# Tuning a helical minibinder against HmrR, swap by swap

The starting design is a 76-residue minibinder that lays two helices across a mostly hydrophobic surface of HmrR, an HTH-type transcriptional regulator from Microbacterium foliorum. All structures and binding effects described here are computed predictions, with nothing measured.

Target sequence: MPEQDLGTAWAAESDEHCLSIGEMVERTGVSERLLRYYEDKGLLHPERTSRGHRMYAPTDIPRANLIRFLIRGGFQTTQIRFLFDCIAHHIDVRPLCGELLVDLQSEVDRINEELQDLTRTRDYIASLLRGPDSRES

Starting binder: SKEEELEQLRSLKEKMEKVKKELEKLYKEKKKELKKSDGGDKEEIKEDLEDLKIMIALAKIIIRKLSKFIAKVAAS

Backbone model:
Amino acid sequence: MPEQDLGTAWAAESDEHCLSIGEMVERTGVSERLLRYYEDKGLLHPERTSRGHRMYAPTDIPRANLIRFLIRGGFQTTQIRFLFDCIAHHIDVRPLCGELLVDLQSEVDRINEELQDLTRTRDYIASLLRGPDSRES
Amino acid sequence: SKEEELEQLRSLKEKMEKVKKELEKLYKEKKKELKKSDGGDKEEIKEDLEDLKIMIALAKIIIRKLSKFIAKVAAS
Repeated sequence: MPEQDLGTAWAAESDEHCLSIGEMVERTGVSERLLRYYEDKGLLHPERTSRGHRMYAPTDIPRANLIRFLIRGGFQTTQIRFLFDCIAHHIDVRPLCGELLVDLQSEVDRINEELQDLTRTRDYIASLLRGPDSRES
Repeated sequence: SKEEELEQLRSLKEKMEKVKKELEKLYKEKKKELKKSDGGDKEEIKEDLEDLKIMIALAKIIIRKLSKFIAKVAAS
């Protein structure tokens, strides 16, 4: 009986469900420049291929379309990020998300945090160059 | 102030409810388009309908969480 293992069957999620940035443009009608802008604002989080190209999940399609629709409806990107952060914290986000939503006047503080985001982006990129397996968990 | 914060949250919720209604209108229009389709583009229309369903579901979740947060602020 081969030894084997149930664990290896779980490791292979298909990347046939992933989309390039060009496929995202085709499926959403959102320009490549806007898709990169949404990522820069923390609204989308595509993964990267081994060559560094963006790789989107199929669920990013309706998410990108919703972001565009919210912006047309007068939402600012910081407001959209707040709303999505509440969803992304799974079902029990009441303590963190409620405090963030209540403190909407901290929009001014969000501008100050954009200056810090440049620093975090630099540090994140540097950690990818150093880290042995920051993506494995 | 507390009342200013509540007004801002209620305004955000109201805007989100308008977005949800617009998405629901688009869903109904797309469903009519599917019914009239001669078959050549039915799969594309079905994909658009699935996208709209997910967008509407996300809008409903956002509205529910905003309602809970507004209630928490009002009670504090």

On the binder's first helix, Leu12, Met16 and Val19 cover a patch formed by target Leu70, Phe75 and Gln79. Binder Lys15 lies against target Phe75 and hydrogen bonds to the backbone of target Gly74, while binder Leu23 and Leu26 rest on target Phe69.

On the second helix, binder Ile54, Met55 and Leu58 sit over target Pro62, Asn65 and Leu66, and binder Ile62 and Leu66 meet the patch made by target Leu83, Phe84 and Ile87. Each candidate is built from the best design so far and compared with it.

## 1. K20L

With K20L, the binder is predicted to bind worse, so the starting design stays. Binder Lys20, on the first helix, has no consistent contact with the target, yet the leucine version cannot be placed reliably. No lost contact explains this, though trading a charged side chain for a greasy one may suit the binder itself less well.

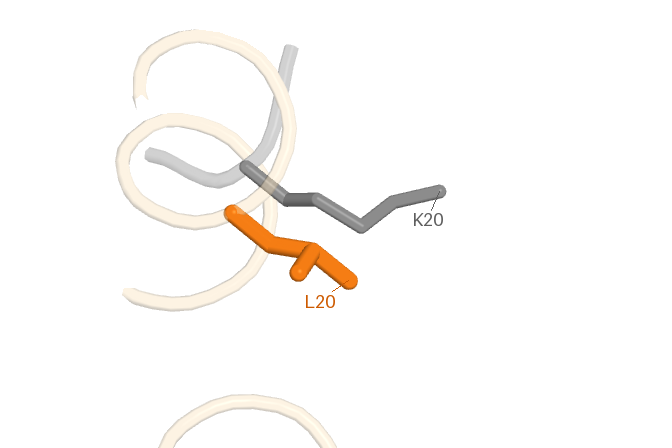
The K20L site has no target residue near enough to draw; close-ups show the old side chain in gray, the new one in orange and any target residues in blue. In every panel, a dashed line is a polar contact in that particular model; the text follows the consensus of the predictions, so the two can differ.

## 2. L9T

The first-helix swap L9T is expected to hurt and is dropped. Binder Leu9 has no regular partner on the target at this stage, and with threonine the docking becomes uncertain. Threonine branches close to the backbone and is a poorer helix former than leucine, so the cost may lie in the binder's own fold.

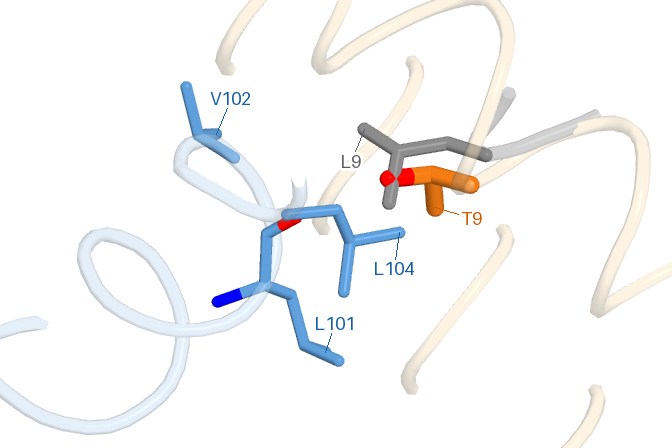
L9T, overlaid on the earlier pose, with target Leu101, Val102 and Leu104.

## 3. I61W

The modelled interaction gets weaker with I61W, and isoleucine is kept. Binder Ile61, on the second helix, only grazes target Ile87. A larger side chain can sometimes close a gap like that, but tryptophan leaves the complex without a dependable arrangement. Its rigid double ring may be too bulky for this edge of the interface.

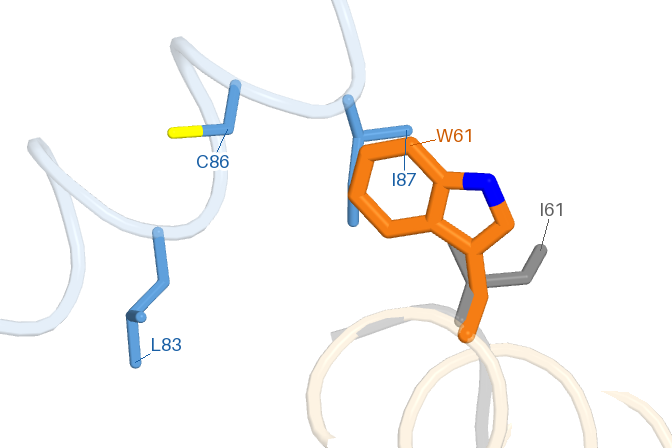
I61W, overlaid on the earlier pose, with target Leu83, Cys86 and Ile87.

## 4. E5Q/L12M/E44K/E47L

The candidate carrying E5Q/L12M/E44K/E47L is predicted to bind far better and becomes the best design so far, with all four swaps carried forward. Binder Leu12 touches target Phe75 and Gln79. Met12 keeps those partners and also reaches target Phe82 and Leu83 as the binder shifts. A long, flexible methionine is well suited to settling among aromatic and aliphatic side chains.

Binder positions 5 and 44 make no lasting contact before or after, and position 47 just brushes target Arg27 as either glutamate or leucine. Those swaps also make the binder's net charge more positive. Met12 offers the most visible explanation, but this candidate alone cannot divide the credit.

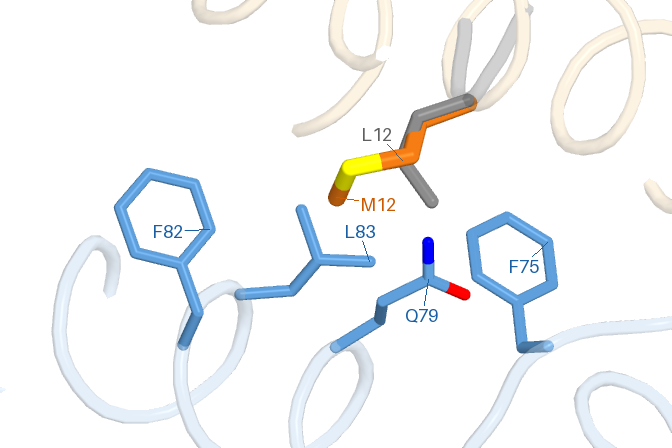
L12M, with the old binder overlaid on the new pose, beside target Phe75, Gln79, Phe82 and Leu83.

## 5. V19L

V19L is expected to hurt a great deal, so valine stays. Binder Val19 sits on target Leu70, in the middle of the first helix's binding face. Leucine is also hydrophobic and only one carbon larger, yet no convincing complex emerges. The likely reading is a tight space where size and shape matter.

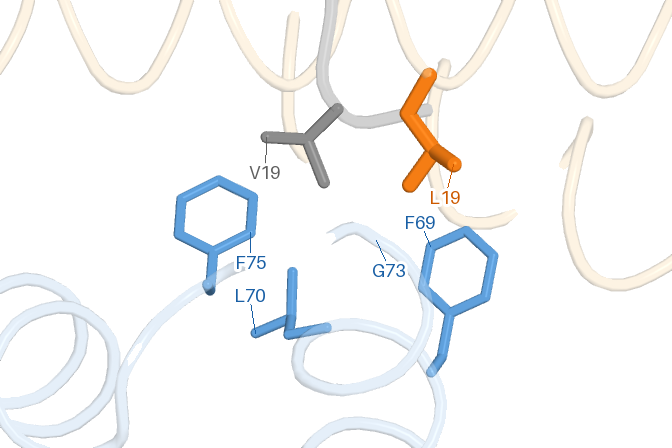
V19L among target Phe69, Leu70, Gly73 and Phe75.

## 6. M12E/K15V/V19W/I54M

With M12E/K15V/V19W/I54M, the modelled interaction gets much weaker, and none of the swaps is kept. Beforehand, binder Met12 lies in the patch around target Phe75 and Phe82, and binder Lys15 bonds to the backbone of target Gly74. Binder Val19 meets target Leu70, and binder Ile54 meets target Pro62.

Afterward the binder has no trustworthy placement. A charge in a hydrophobic patch, a lost hydrogen bond and a large ring in a small space are all plausible causes, but their effects cannot be separated from each other or from I54M.

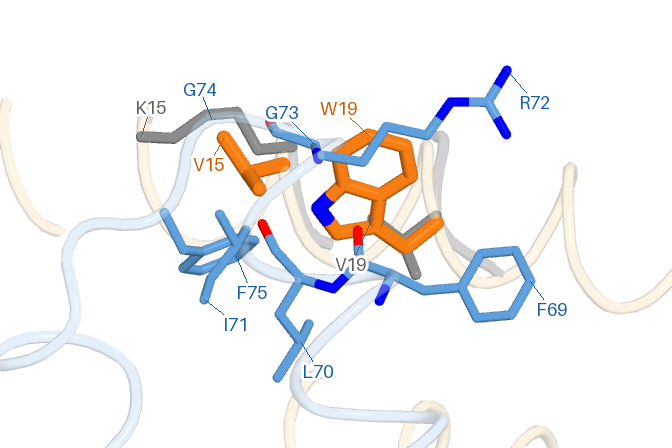
V19W and K15V, overlaid on the earlier pose, along the target stretch from Phe69 to Phe75.

## 7. M12L

The swap M12L, which restores the original leucine, is expected to hurt, so methionine remains. The binder shifts, and its residue 12 holds on to target Phe75 and Gln79 while losing target Phe82 and Leu83. Because the other swaps from candidate 4 are still present, this isolates a contribution from Met12, probably through its longer reach. It does not show that methionine supplies the whole of that earlier gain.

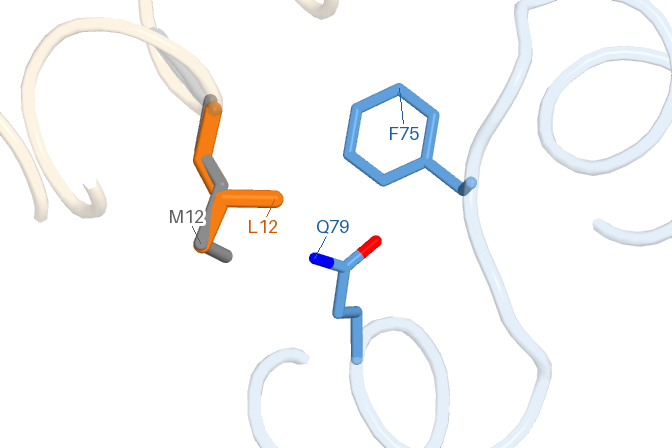
M12L, with the old binder overlaid on the new pose, beside target Phe75 and Gln79.

## 8. E22V

The E22V candidate is predicted to bind worse and is set aside. Binder Glu22, on the first helix, leans on target Phe69, which the shorter valine hardly reaches. The binder moves and its Ala57 picks up target Glu107, without making up the difference. Glutamate's methylene groups can lie against a ring while its charge stays in water, so length may count for more than hydrophobicity here.

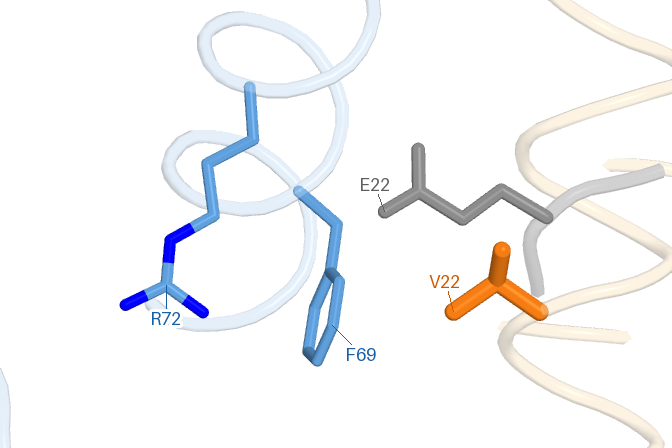
E22V next to target Phe69 and Arg72.

## 9. K15Y

K15Y makes the modelled interaction much weaker, and lysine is retained. Binder Lys15 lies along target Gly74 and Phe75 and hydrogen bonds to the glycine's backbone. With tyrosine, no reliable binding mode is found. This target loop seems to suit a slender, flexible chain with a polar tip, which a stiff aromatic ring imitates poorly.

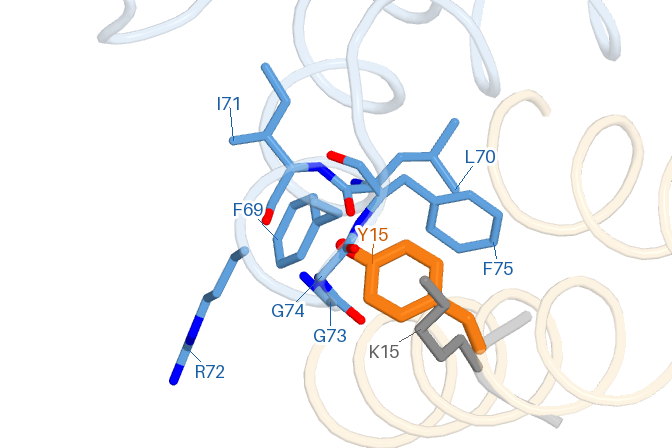
K15Y, overlaid on the earlier pose, with target residues including Gly73, Gly74 and Phe75.

## 10. L58M

L58M is expected to help, and it joins the best design so far. On the second helix, binder Leu58 contacts target Leu66. Met58 keeps that contact and extends to target Phe84, with some adjustment in how the binder sits. As at binder position 12, an unbranched chain may follow the hydrophobic surface more easily than leucine's forked end.

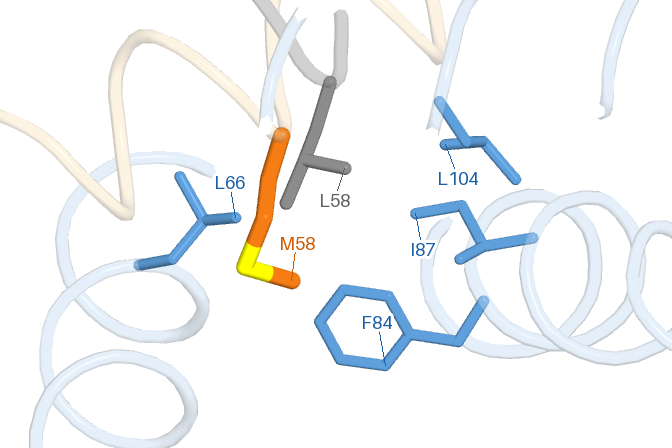
L58M with target Leu66, Phe84, Ile87 and Leu104.

## 11. A57S

Predicted binding is essentially unchanged by A57S, and the design keeps alanine. Neither side chain makes a persistent target contact from this second-helix position. A neutral result is reasonable for a small hydroxyl added where it has no apparent partner on the target.

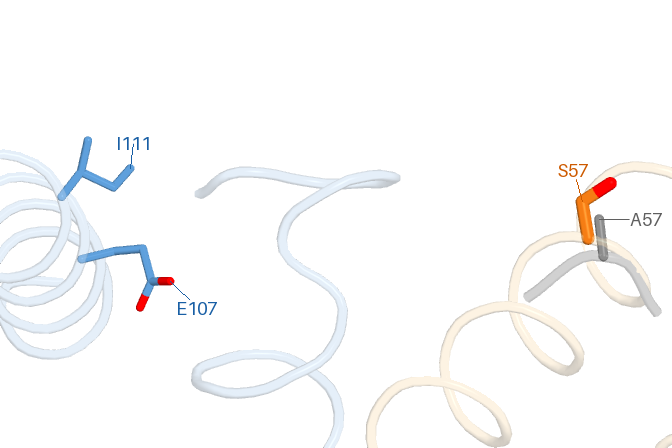
A57S with target Glu107 and Ile111.

## 12. M16W

With M16W, the binder is predicted to bind far worse, and the swap is discarded. Binder Met16 nestles against target Leu70 and Phe75, whereas the tryptophan version cannot be docked with any certainty. The indole is probably too broad and inflexible for a space that methionine can bend to fit.

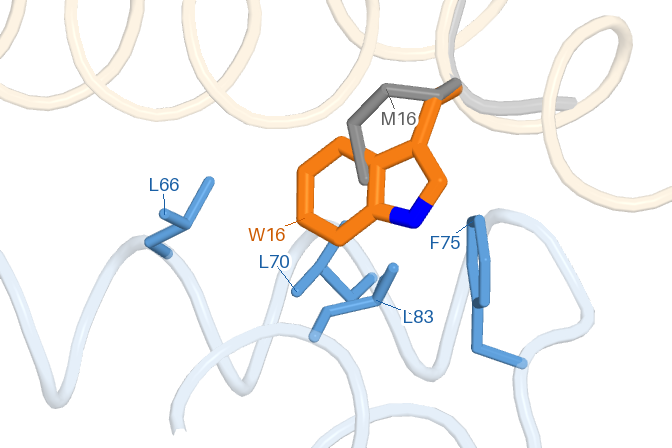
M16W, overlaid on the earlier pose, with target Leu66, Leu70, Phe75 and Leu83.

## 13. M16S

The modelled interaction gets weaker with M16S, so binder Met16 stays. Serine loses target Leu70 and only skims target Phe75. The binder shifts and brings its Val19 onto target Phe69, which does not compensate. Taken with the tryptophan result, this suggests that position 16 needs enough hydrophobic bulk to fill the space without crowding it.

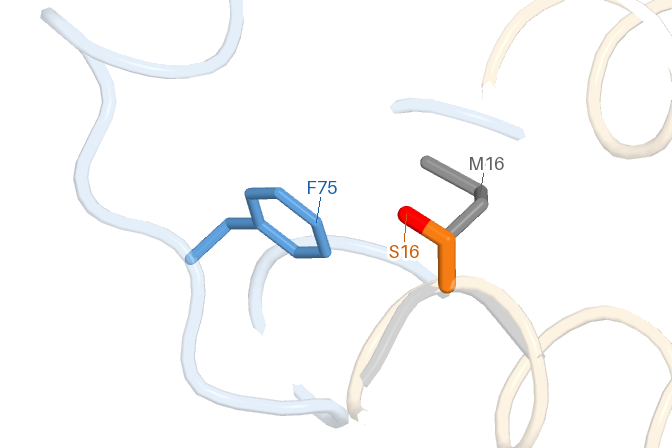
M16S, with the old binder overlaid on the new pose, beside target Phe75.

## 14. L23I

The L23I candidate is predicted to bind better and takes over as the best design so far. Binder residue 23 rests on target Phe69 as either leucine or isoleucine. The differences appear elsewhere on the first helix, where binder Leu9 now meets target Phe82 and binder Val19 adds target Phe69. Moving the side chain's branch point may let the helix sit more snugly, so the benefit looks indirect.

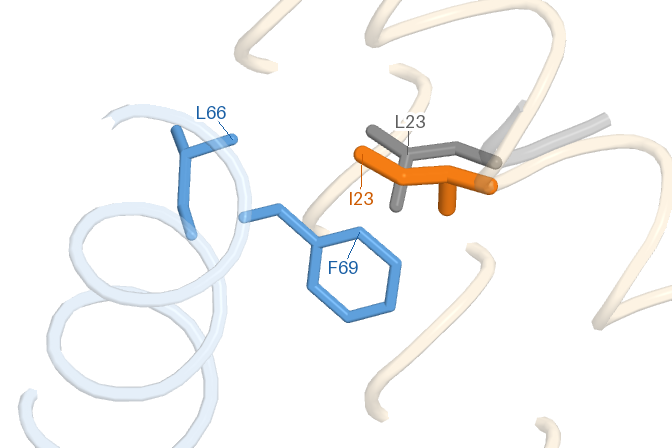
L23I beside target Leu66 and Phe69.

## 15. L66V

L66V is expected to hurt and is not carried forward. Binder Leu66, on the second helix, presses against target Leu83, while valine makes only glancing contact. As the binder shifts, its Asp51 gains target Pro62, but its Leu9 loses target Phe82. Valine appears too short to support this end of the interface, and its lower helix propensity may add to the cost.

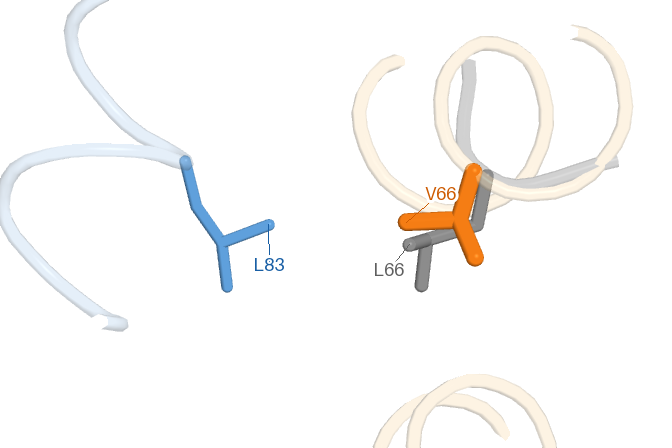
L66V, with the old binder overlaid on the new pose, beside target Leu83.

## 16. V19W

On its own, V19W makes the modelled interaction much weaker, so valine is kept. Binder Val19 now touches target Phe69 and Leu70, and tryptophan leaves no credible docked arrangement. Both larger residues tried here fare very poorly, which supports the idea of a tight space. This swap could have been enough to sink candidate 6, although that does not clear the others made with it.

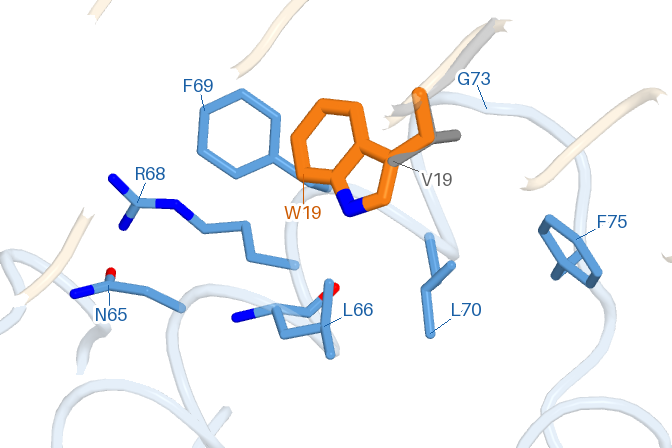
V19W, overlaid on the earlier pose, with target residues including Leu66, Phe69, Leu70 and Phe75.

## 17. I61N

With I61N, the modelled interaction gets stronger, and this becomes the best design so far. Binder Ile61 lightly brushes target Ile87 and Ile91, and Asn61 is just as lightly in touch with target Ala88.

The larger changes come as the second helix resettles. Binder Ile62 gains contact with target Phe84, binder Lys65 hydrogen bonds to the backbone of target Ala88, and binder Phe69 meets target Ile87, while binder Leu66 leaves target Leu83. A compact polar residue at this rim may let its neighbors fit better, which would also agree with the poor showing of bulky tryptophan here.

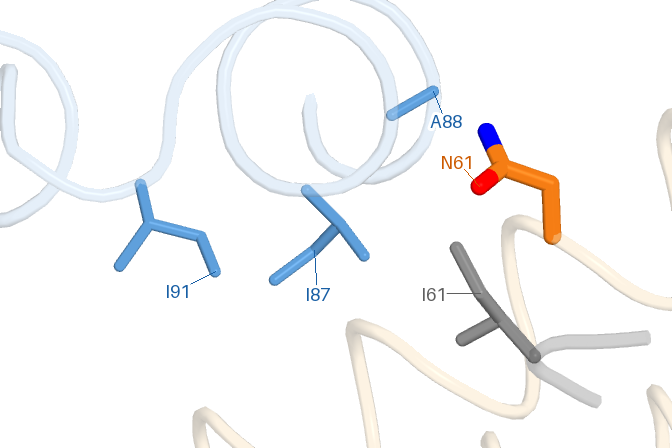
I61N near target Ile87, Ala88 and Ile91.

## 18. M55K

The M55K candidate is predicted to bind far worse, so methionine stays. Binder Met55 spans target Pro62, Asn65, Leu66 and Phe69. With lysine, the binder adopts a different placement altogether, in which residue 55 lies against target Phe82. Lysine is also long and flexible, so the likely problem is burying its charge in a largely nonpolar site.

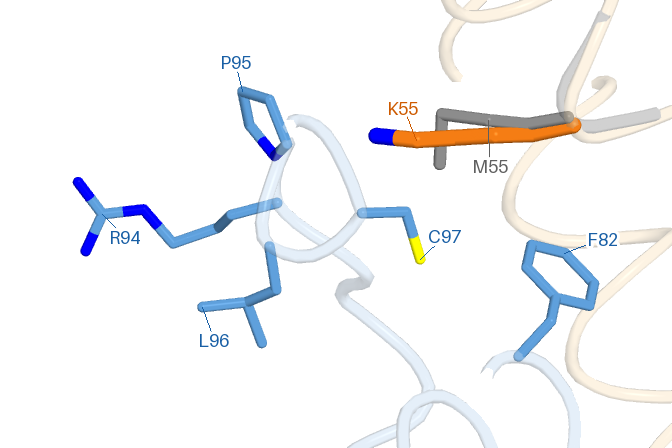
M55K, with the old binder overlaid on the new pose, near target Phe82, Arg94, Pro95, Leu96 and Cys97.

## 19. F69V

F69V leaves predicted binding about the same and is not adopted. The binder's Phe69, late in the second helix, contacts target Phe82 and Ile87. Valine keeps only target Ile87, while binder Leu66 regains target Leu83. The loss and gain may offset each other, and the aromatic ring does not appear essential.

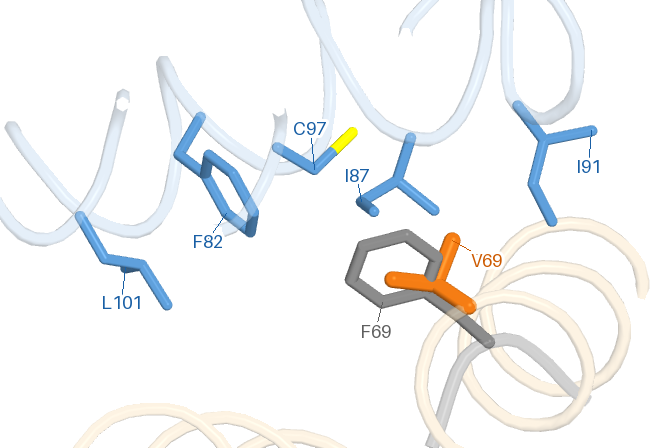
F69V with target Phe82, Ile87, Ile91, Cys97 and Leu101.

## What this target wants from a binder

The best design overall is candidate 17, which carries E5Q/L12M/L23I/E44K/E47L/L58M/I61N. It is predicted to bind far better than the starting design, and its interface is modelled with confidence.

Final binder: SKEEQLEQLRSMKEKMEKVKKEIEKLYKEKKKELKKSDGGDKEKIKLDLEDLKIMIAMAKNIIRKLSKFIAKVAAS

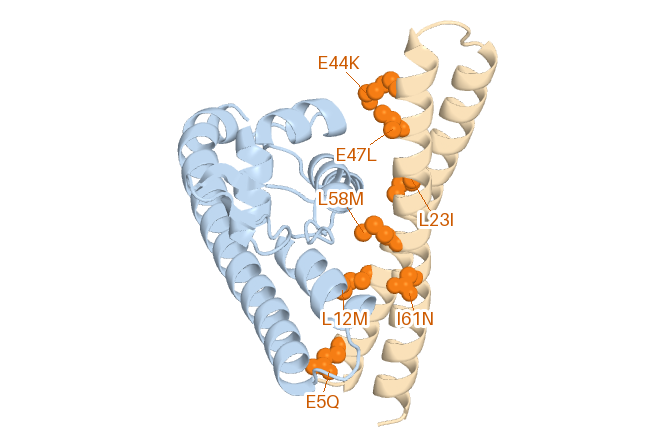
The final complex, with the target in pale blue, the binder in pale orange and side chains that differ from the start as orange spheres.

On the binder's first helix, the predictions favor closely fitted hydrophobic side chains. That means methionine at 12 to reach from target Phe75 to Phe82 and Leu83, methionine at 16 against target Leu70 and Phe75, a small valine at 19, and isoleucine at 23 on target Phe69. They also favor keeping binder Lys15 for its hydrogen bond to the target backbone, and binder Glu22 for its reach to target Phe69.

On the second helix, they favor methionines at 55 and 58 over the surface around target Leu66. In the final model, binder Met58 touches target Arg63 and Leu66, while binder Ile62 covers target Leu83 and Phe84. Leucine is preferred to valine at binder position 66, and asparagine suits the rim at 61, with binder Lys65 bonding to the backbone of target Ala88. Binder Asp51 also forms a salt bridge with target Arg27, though no swap tests its value. Serine at binder position 57 and valine at 69 are tolerated.

The predictions disfavor large aromatic rings at binder positions 15, 16, 19 and 61, even modest enlargement at 19, shortened side chains at 16, 22 and 66, and a positive charge at 55. They also favor leaving binder Leu9 and Lys20 alone, since swaps at both are expected to hurt even when no direct contact is at stake.